# Designing a minibinder for a HEPN domain protein

The target is a HEPN domain-containing protein from a bacterium of the FCB group, and the sequence here may be just one domain of it.

Target sequence: MNGIDDARAMLSMAERDLRALKGMDDATVFDDEIFGFHVQQAIEKSLKAWIIAIGVEFPFIHNLARLLAILEENGCDVESFWDLVEYTAYAVNFRYDAAEMTDDPLDRSDASEQAQRLYDHVRKIIDTAAKS

Starting minibinder, 77 residues: DKEKKIRRFKILMKTLKKLAKLIKNKDKFSIDDLEILIELFKLSLEIIEELGFSVYITNEIKEFKKFYFEFKKKAKQ

Backbone model:
Amino acid sequence: MNGIDDARAMLSMAERDLRALKGMDDATVFDDEIFGFHVQQAIEKSLKAWIIAIGVEFPFIHNLARLLAILEENGCDVESFWDLVEYTAYAVNFRYDAAEMTDDPLDRSDASEQAQRLYDHVRKIIDTAAKS
Amino acid sequence: DKEKKIRRFKILMKTLKKLAKLIKNKDKFSIDDLEILIELFKLSLEIIEELGFSVYITNEIKEFKKFYFEFKKKAKQ
């Protein structure tokens, strides 16, 4: 079993979250917490796939800044993805019945685009490594 | 690079500010939620130590202290 197969499997899980976002057009059904959760999941899984693809072990954590630090410590350029740390806020488990819409609503189009951009970057890395 | 660290610190503060809104009325935190918050505070403190005094992050340090105090108060429960 090579690490590229494991990286592809993790990345396919990120793709599932990205596909789910495409089905969440109705904000009265899918609030920002639900949408943002899937954005965060796509980002987390993409970063984990990247770490697997470069042959590095990662801890069982959900902290995006820590995943980026692991990549940087191993020679990867992560600066263009550091803004994604903001989506960590959607990883916290808050009860829905206690929540109300924040006065800082999620820009769903931008969030989806940024998660897709990371996914595409990692897919290219995995594809390149598979040819080696 | 000092500019990179300032940028990262501002991103961390923006994240903590958003989390502070989400936990405003929350009585308890899960272990996973606590781990996330603790790691964000640790990363923020590391950058403050590396930057030292910097006019570019004075307002963010003030906000950090407020968030940290509020978190400590709630986590004591």

The site combines helices and loops. On the target, acidic Glu72, Glu79, Asp83 and Glu86 lie around Trp82, followed by a largely nonpolar stretch from Ala89 to Phe94. The binder's first helix runs along this surface, while its second also reaches the target's Asn63, Ala65 and Arg66.

All structures and outcomes here are computed predictions, plausible but unverified by measurement. Each variant is built from and compared with the best design so far, the incumbent.

## E35L

The binder's Glu35, in helix 2, has no steady contact with the target. Where E35L is made, predicted affinity is preserved. Leucine finds no partner either, so the extra hydrophobicity probably has nothing to act on. The starting design remains the incumbent.

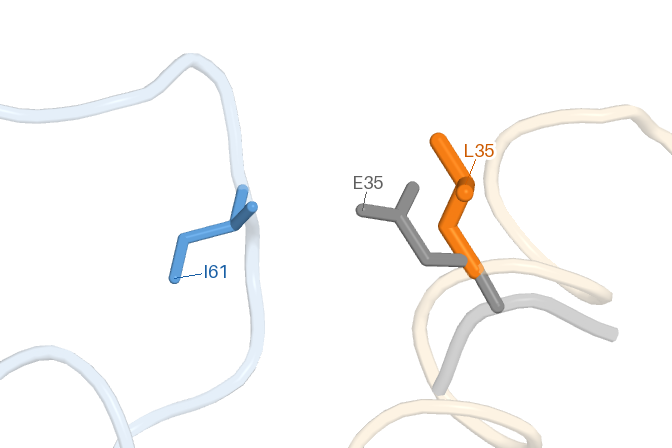
E35L near the target's Ile61, with the old side chain gray, the new one orange and target residues blue. Dashes in these pictures mark polar contacts in a single prediction; the description keeps to bonds found in a majority of the models.

## I11W

Ile11, in the binder's first helix, rests against the target's Trp82, Asp83 and Val85. The I11W mutant looks like a large step backward in predicted binding, and is discarded. No reliable bound arrangement emerges. A reasonable inference is that this spot suits a compact aliphatic side chain and cannot accommodate a rigid ring.

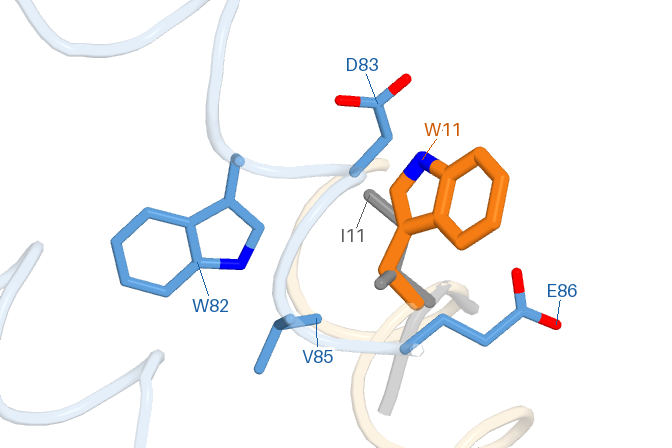
I11W beside the target's Trp82, Asp83, Val85 and Glu86.

## I11H + L12M + E39Q

The binder's Ile11 and Leu12 both touch the target's Trp82, while Glu39 in helix 2 meets Asn63 and forms a salt bridge with Arg66. I11H + L12M + E39Q leaves a far weaker predicted binder, with no dependable placement on the target. A ring at position 11 is again suspect, but the altered neighbor and the removed charge could also contribute. None is kept.

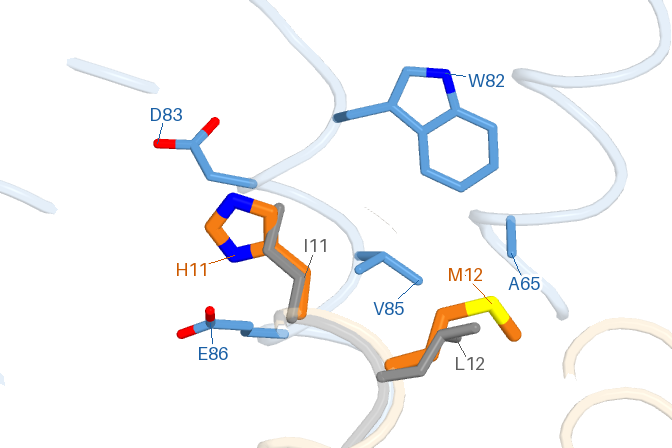
I11H and L12M with the target's Ala65, Trp82, Asp83, Val85 and Glu86.

## R7K + R8G + K18R

In helix 1, the binder's Arg7 pairs with the target's Glu79 and Asp83, Arg8 pairs with Glu72 and Glu79 while lying against Trp82, and Lys18 touches Ala89. As far as predicted binding goes, this combination is severely detrimental, and the incumbent stands. The complex cannot be modelled convincingly. Glycine removes a well-connected side chain and tends to loosen helices, making R8G a plausible, though unisolated, cause.

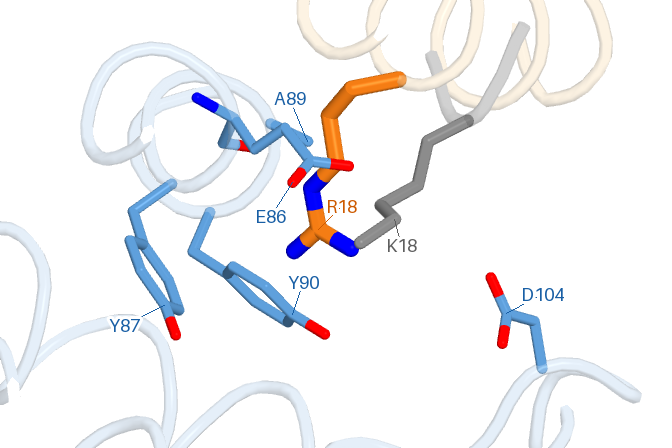
K18R laid onto the earlier design's pose, near the target's Glu86, Tyr87, Ala89 and Tyr90.

## L22Q

Leu22, late in the binder's first helix, leans on the target's Phe94. L22Q against the incumbent is a tie in predicted binding, so leucine stays. Glutamine still touches Phe94 and adds a hydrogen bond to the backbone of Ala89, which may offset its less hydrophobic character.

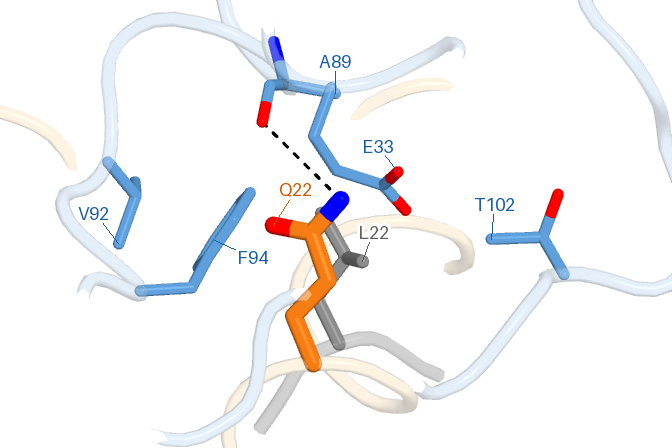
L22Q among the target's Ala89, Val92, Phe94 and Thr102.

## R8P + K18L + L22Y

These mutations span helix 1: the binder's Arg8 engages the target's Glu72, Glu79 and Trp82, Lys18 meets Ala89, and Leu22 meets Phe94. In this variant, the modelled bond with the target is far weaker than in the incumbent, which stays. No trustworthy pose is found. Proline lacks both arginine's charge and the backbone NH a helix needs, a likely problem, although the other mutations may share responsibility.

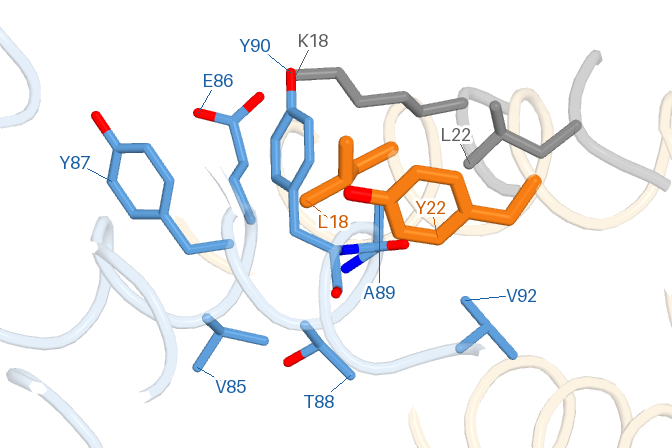
L22Y and K18L laid onto the earlier design's pose, along the target's Val85 to Tyr90 and Val92.

## L43I

Leu43, in the binder's second helix, contacts the target's Ala65. Where L43I is made, predicted affinity climbs, and the variant becomes the incumbent. Isoleucine keeps Ala65 and also reaches Arg66. Helix 1 gains contacts too, including binder Thr15 with target Ala89. The isomers differ only in branching, so better shape complementarity is the likely explanation.

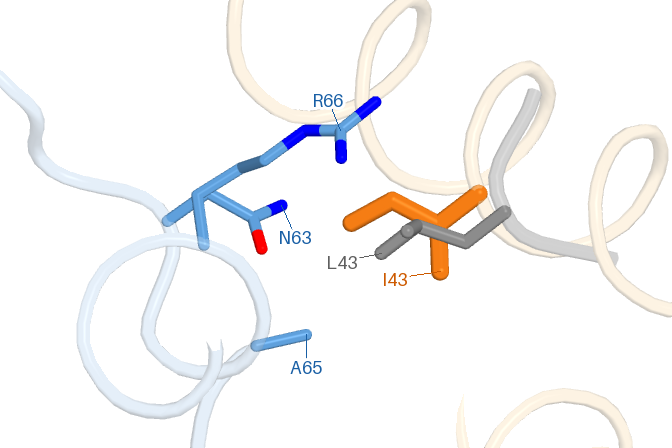
L43I facing the target's Asn63, Ala65 and Arg66.

## K14R + D33E + L40E

The binder's Lys14, in helix 1, forms a salt bridge with the target's Glu86. In helix 2, Asp33 touches Val92 and hydrogen-bonds to the Asn93 backbone, while Leu40 contacts Thr88. This mutant looks like a large improvement in predicted binding, and all three mutations enter the incumbent.

Arg14 retains the salt bridge, Glu33 keeps only Val92, and Glu40 adds a hydrogen bond to the target's Asn63. The whole binder shifts, bringing its Ile11 against Glu86, Thr15 against Thr88 and Leu22 against Ala89. The new seating may explain the gain, but no single mutation can be credited.

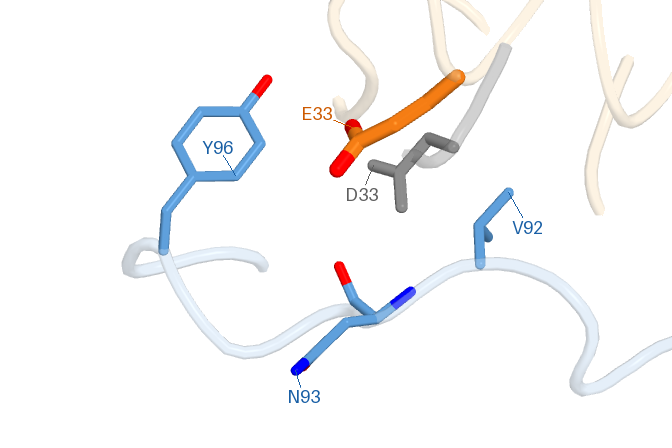
D33E near the target's Val92, Asn93 and Tyr96, with the old binder laid onto the new pose.

## R7K + K18I + I43Y

The binder's Arg7 now pairs with the target's Asp83 and hydrogen-bonds to the Glu79 backbone. Lys18 touches Ala89, and Ile43 contacts Asn63 and Arg66. R7K + K18I + I43Y leaves an equally good predicted binder and is not adopted. Lys7 keeps only the salt bridge, Ile18 adds Thr102, and Tyr43 trades Arg66 for Ile61. Gains and losses may simply cancel.

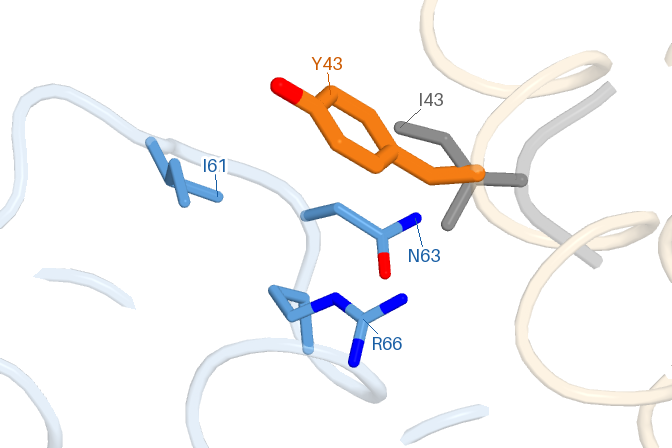
I43Y with the target's Ile61, Asn63 and Arg66.

## I47V

Ile47, in the binder's second helix, sits against the target's Ala65 and Arg66. As far as predicted binding goes, I47V is neutral, and the incumbent is unchanged. Valine, one carbon smaller, holds Ala65 but no longer reaches Arg66, suggesting that this particular contact contributes little.

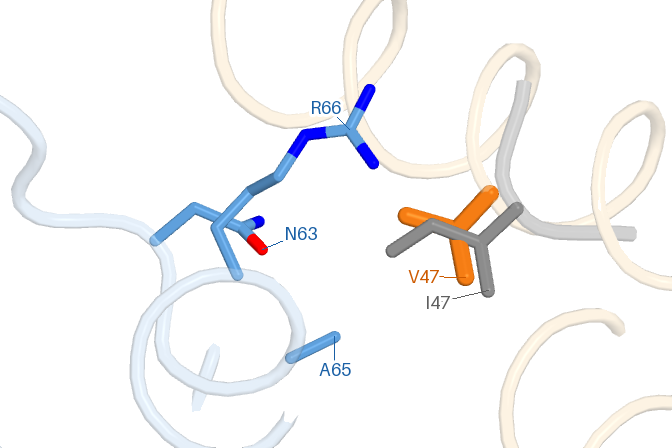
I47V beside the target's Asn63, Ala65 and Arg66.

## E33Q + F53Y + E63D

The binder's Glu33 touches the target's Val92, whereas its Phe53 and Glu63, in helix 3, make no lasting target contact. Against the incumbent, this variant is a predicted tie and is set aside. Gln33 keeps Val92 and adds a hydrogen bond to the Asn93 backbone, while the other two stay out of the interface. Negative charge at position 33 appears dispensable.

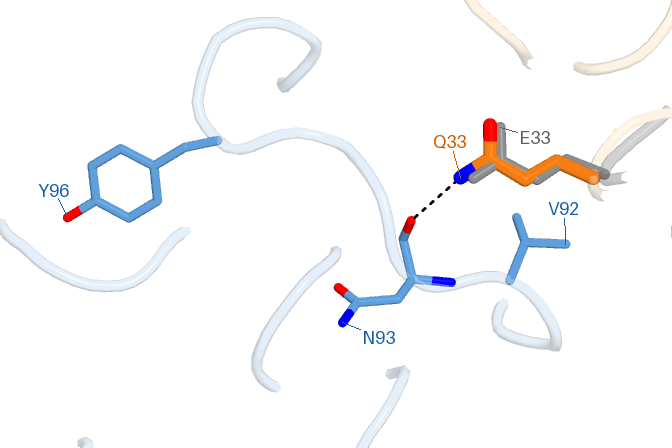
E33Q near the target's Val92, Asn93 and Tyr96.

## K28F

Lys28, in the loop between the binder's first two helices, touches the target's Met101. In the K28F variant, the bond with the target is expected to be about as strong as in the incumbent, so lysine remains. Phenylalanine meets the same methionine and nothing more; lysine's hydrocarbon stem may already supply enough nonpolar surface.

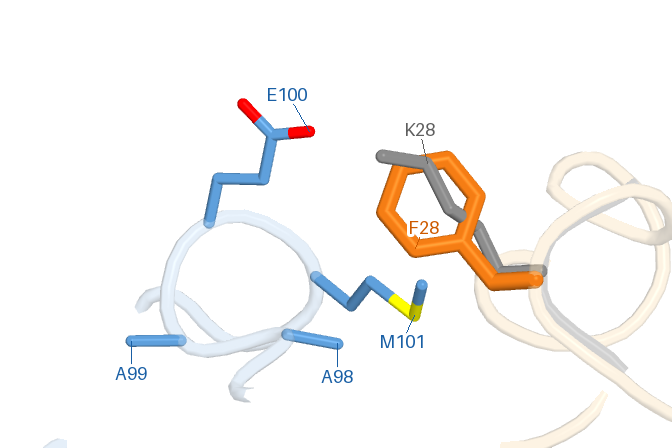
K28F next to the target's Ala98, Ala99, Glu100 and Met101.

## L22M + K28H + I43L

The binder's Leu22 now contacts the target's Ala89, Phe94 and Met101. Lys28 also touches Met101, and Ile43 meets Asn63 and Arg66. Where these mutations are made, predicted affinity slips, and none is retained. Met22 loses Phe94, His28 moves over to Phe94, Tyr96 and Asp97, and Leu43 loses Arg66. The decline agrees with the earlier preference for isoleucine over leucine at 43, though any of the three could contribute.

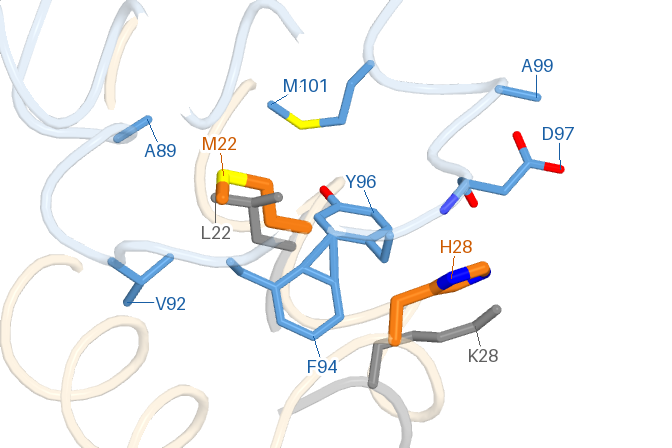
L22M and K28H among the target's Ala89, Val92, Phe94, Tyr96, Asp97 and Met101.

## R8N

The binder's Arg8 bridges the target's Glu72 and Glu79 and lies against Trp82. The R8N mutant looks like a step backward in predicted binding, so arginine stays. Asparagine still touches Trp82, but both salt bridges disappear, along with contacts such as binder Ile11 with target Glu86. This single mutation suggests that the acidic patch rewards a long, positively charged side chain.

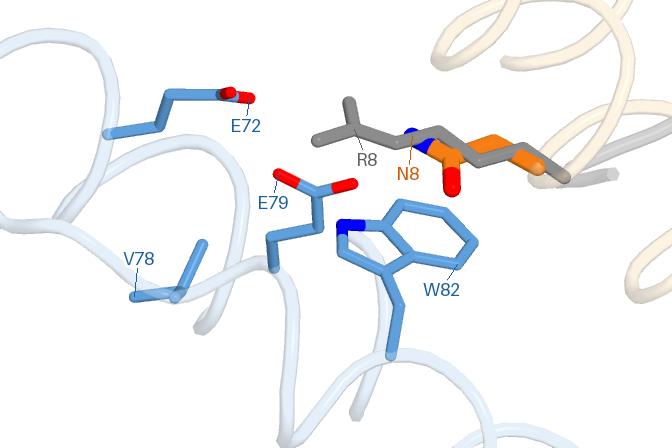
R8N with the target's Glu72, Val78, Glu79 and Trp82.

## N25L

Asn25, in the loop after the binder's first helix, contacts the target's Met101. N25L leaves a weaker predicted binder and is dropped. Leucine still touches Met101, so the local contacts do not explain the result. Farther away, the binder's Ile11, Leu22 and Ile47 lose hold of Glu86, Ala89 and Ala65, respectively. Asparagine often favors turns, and replacing it may subtly reposition the helices.

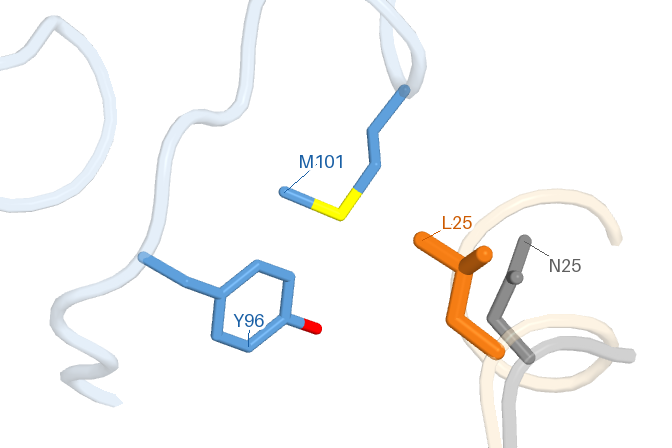
N25L near the target's Tyr96 and Met101.

## K4I + E40L + I47V

The binder's Lys4, early in helix 1, touches the target's Glu79. Glu40 hydrogen-bonds to Asn63 and contacts Thr88, and Ile47 meets Ala65 and Arg66. As far as predicted binding goes, this combination is beneficial, and it becomes the incumbent.

Ile4 only grazes Glu79, and Val47 keeps Ala65. Leu40, the original residue restored, nestles against the target's His62, Asn63 and Thr88, with a backbone hydrogen bond to Asn63. The binder's Ile36 also gains His62, and its Ser44 hydrogen-bonds to Asn63. Since I47V alone is neutral, a closer fit around position 40 is an attractive explanation, but K4I's share is unknown.

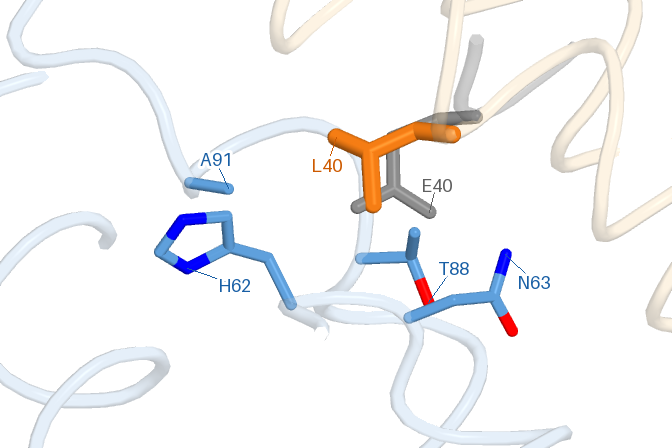
E40L among the target's His62, Asn63, Thr88 and Ala91.

## R7K + R8K + I31K

The binder's Arg7 pairs with the target's Asp83, and Arg8 engages Glu72, Glu79 and Trp82. Ile31, in helix 2, has no stable target contact. In predicted binding, the advantage goes to the incumbent, which is retained. Lys7 keeps Asp83 and Lys31 touches nothing steadily, while Lys8 holds Glu72 and Trp82 but loses Glu79. Arginine's broad guanidinium group may span two carboxylates better than lysine's amine, although this variant does not isolate that effect.

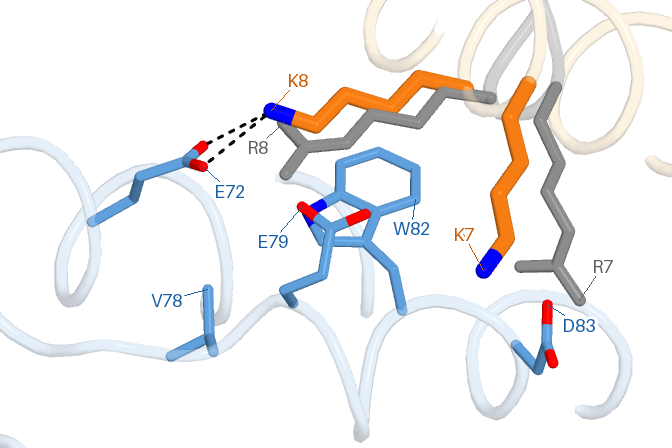
R8K and R7K facing the target's Glu72, Val78, Glu79, Trp82 and Asp83.

## The resulting design

The best design carries K4I + K14R + D33E + L43I + I47V, with position 40 back at leucine. It is predicted to bind far better than the starting design, and its interface is modelled with confidence.

Final sequence: DKEIKIRRFKILMRTLKKLAKLIKNKDKFSIDELEILIELFKISLEVIEELGFSVYITNEIKEFKKFYFEFKKKAKQ

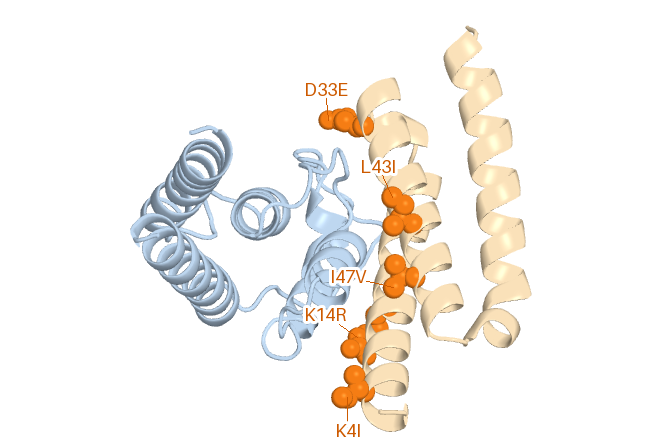
The final complex, with the target pale blue, the binder pale orange and side chains that differ from the start as orange spheres.

## What this target wants

Along the binder's first helix, the predictions favor positive charges facing the target's acids: position 7 toward Asp83, 14 and 18 toward Glu86, and especially arginine at 8, spanning Glu72 and Glu79. Among these, Ile11 and Leu12 provide aliphatic packing on Trp82. Farther along, binder Leu19 and Leu22 cover Ala89, and Phe29 lies against Val92 and Phe94.

On the second helix, they favor branched nonpolar side chains: leucine at 40 against the target's His62, Asn63 and Thr88, isoleucine over leucine at 43, and valine or isoleucine at 47 against Ala65. In the final model, binder Ser44 hydrogen-bonds to Asn63, while Glu46 and Glu50 pair with Arg66, although Glu50 also sits near the like-charged Glu73.

The predictions argue against rings at binder position 11, leucine in place of Asn25, and replacing Arg8, particularly with a helix breaker. Added hydrophobicity at 28 or 35 brings no predicted gain, so nonpolar side chains appear most useful where their shape matches the target.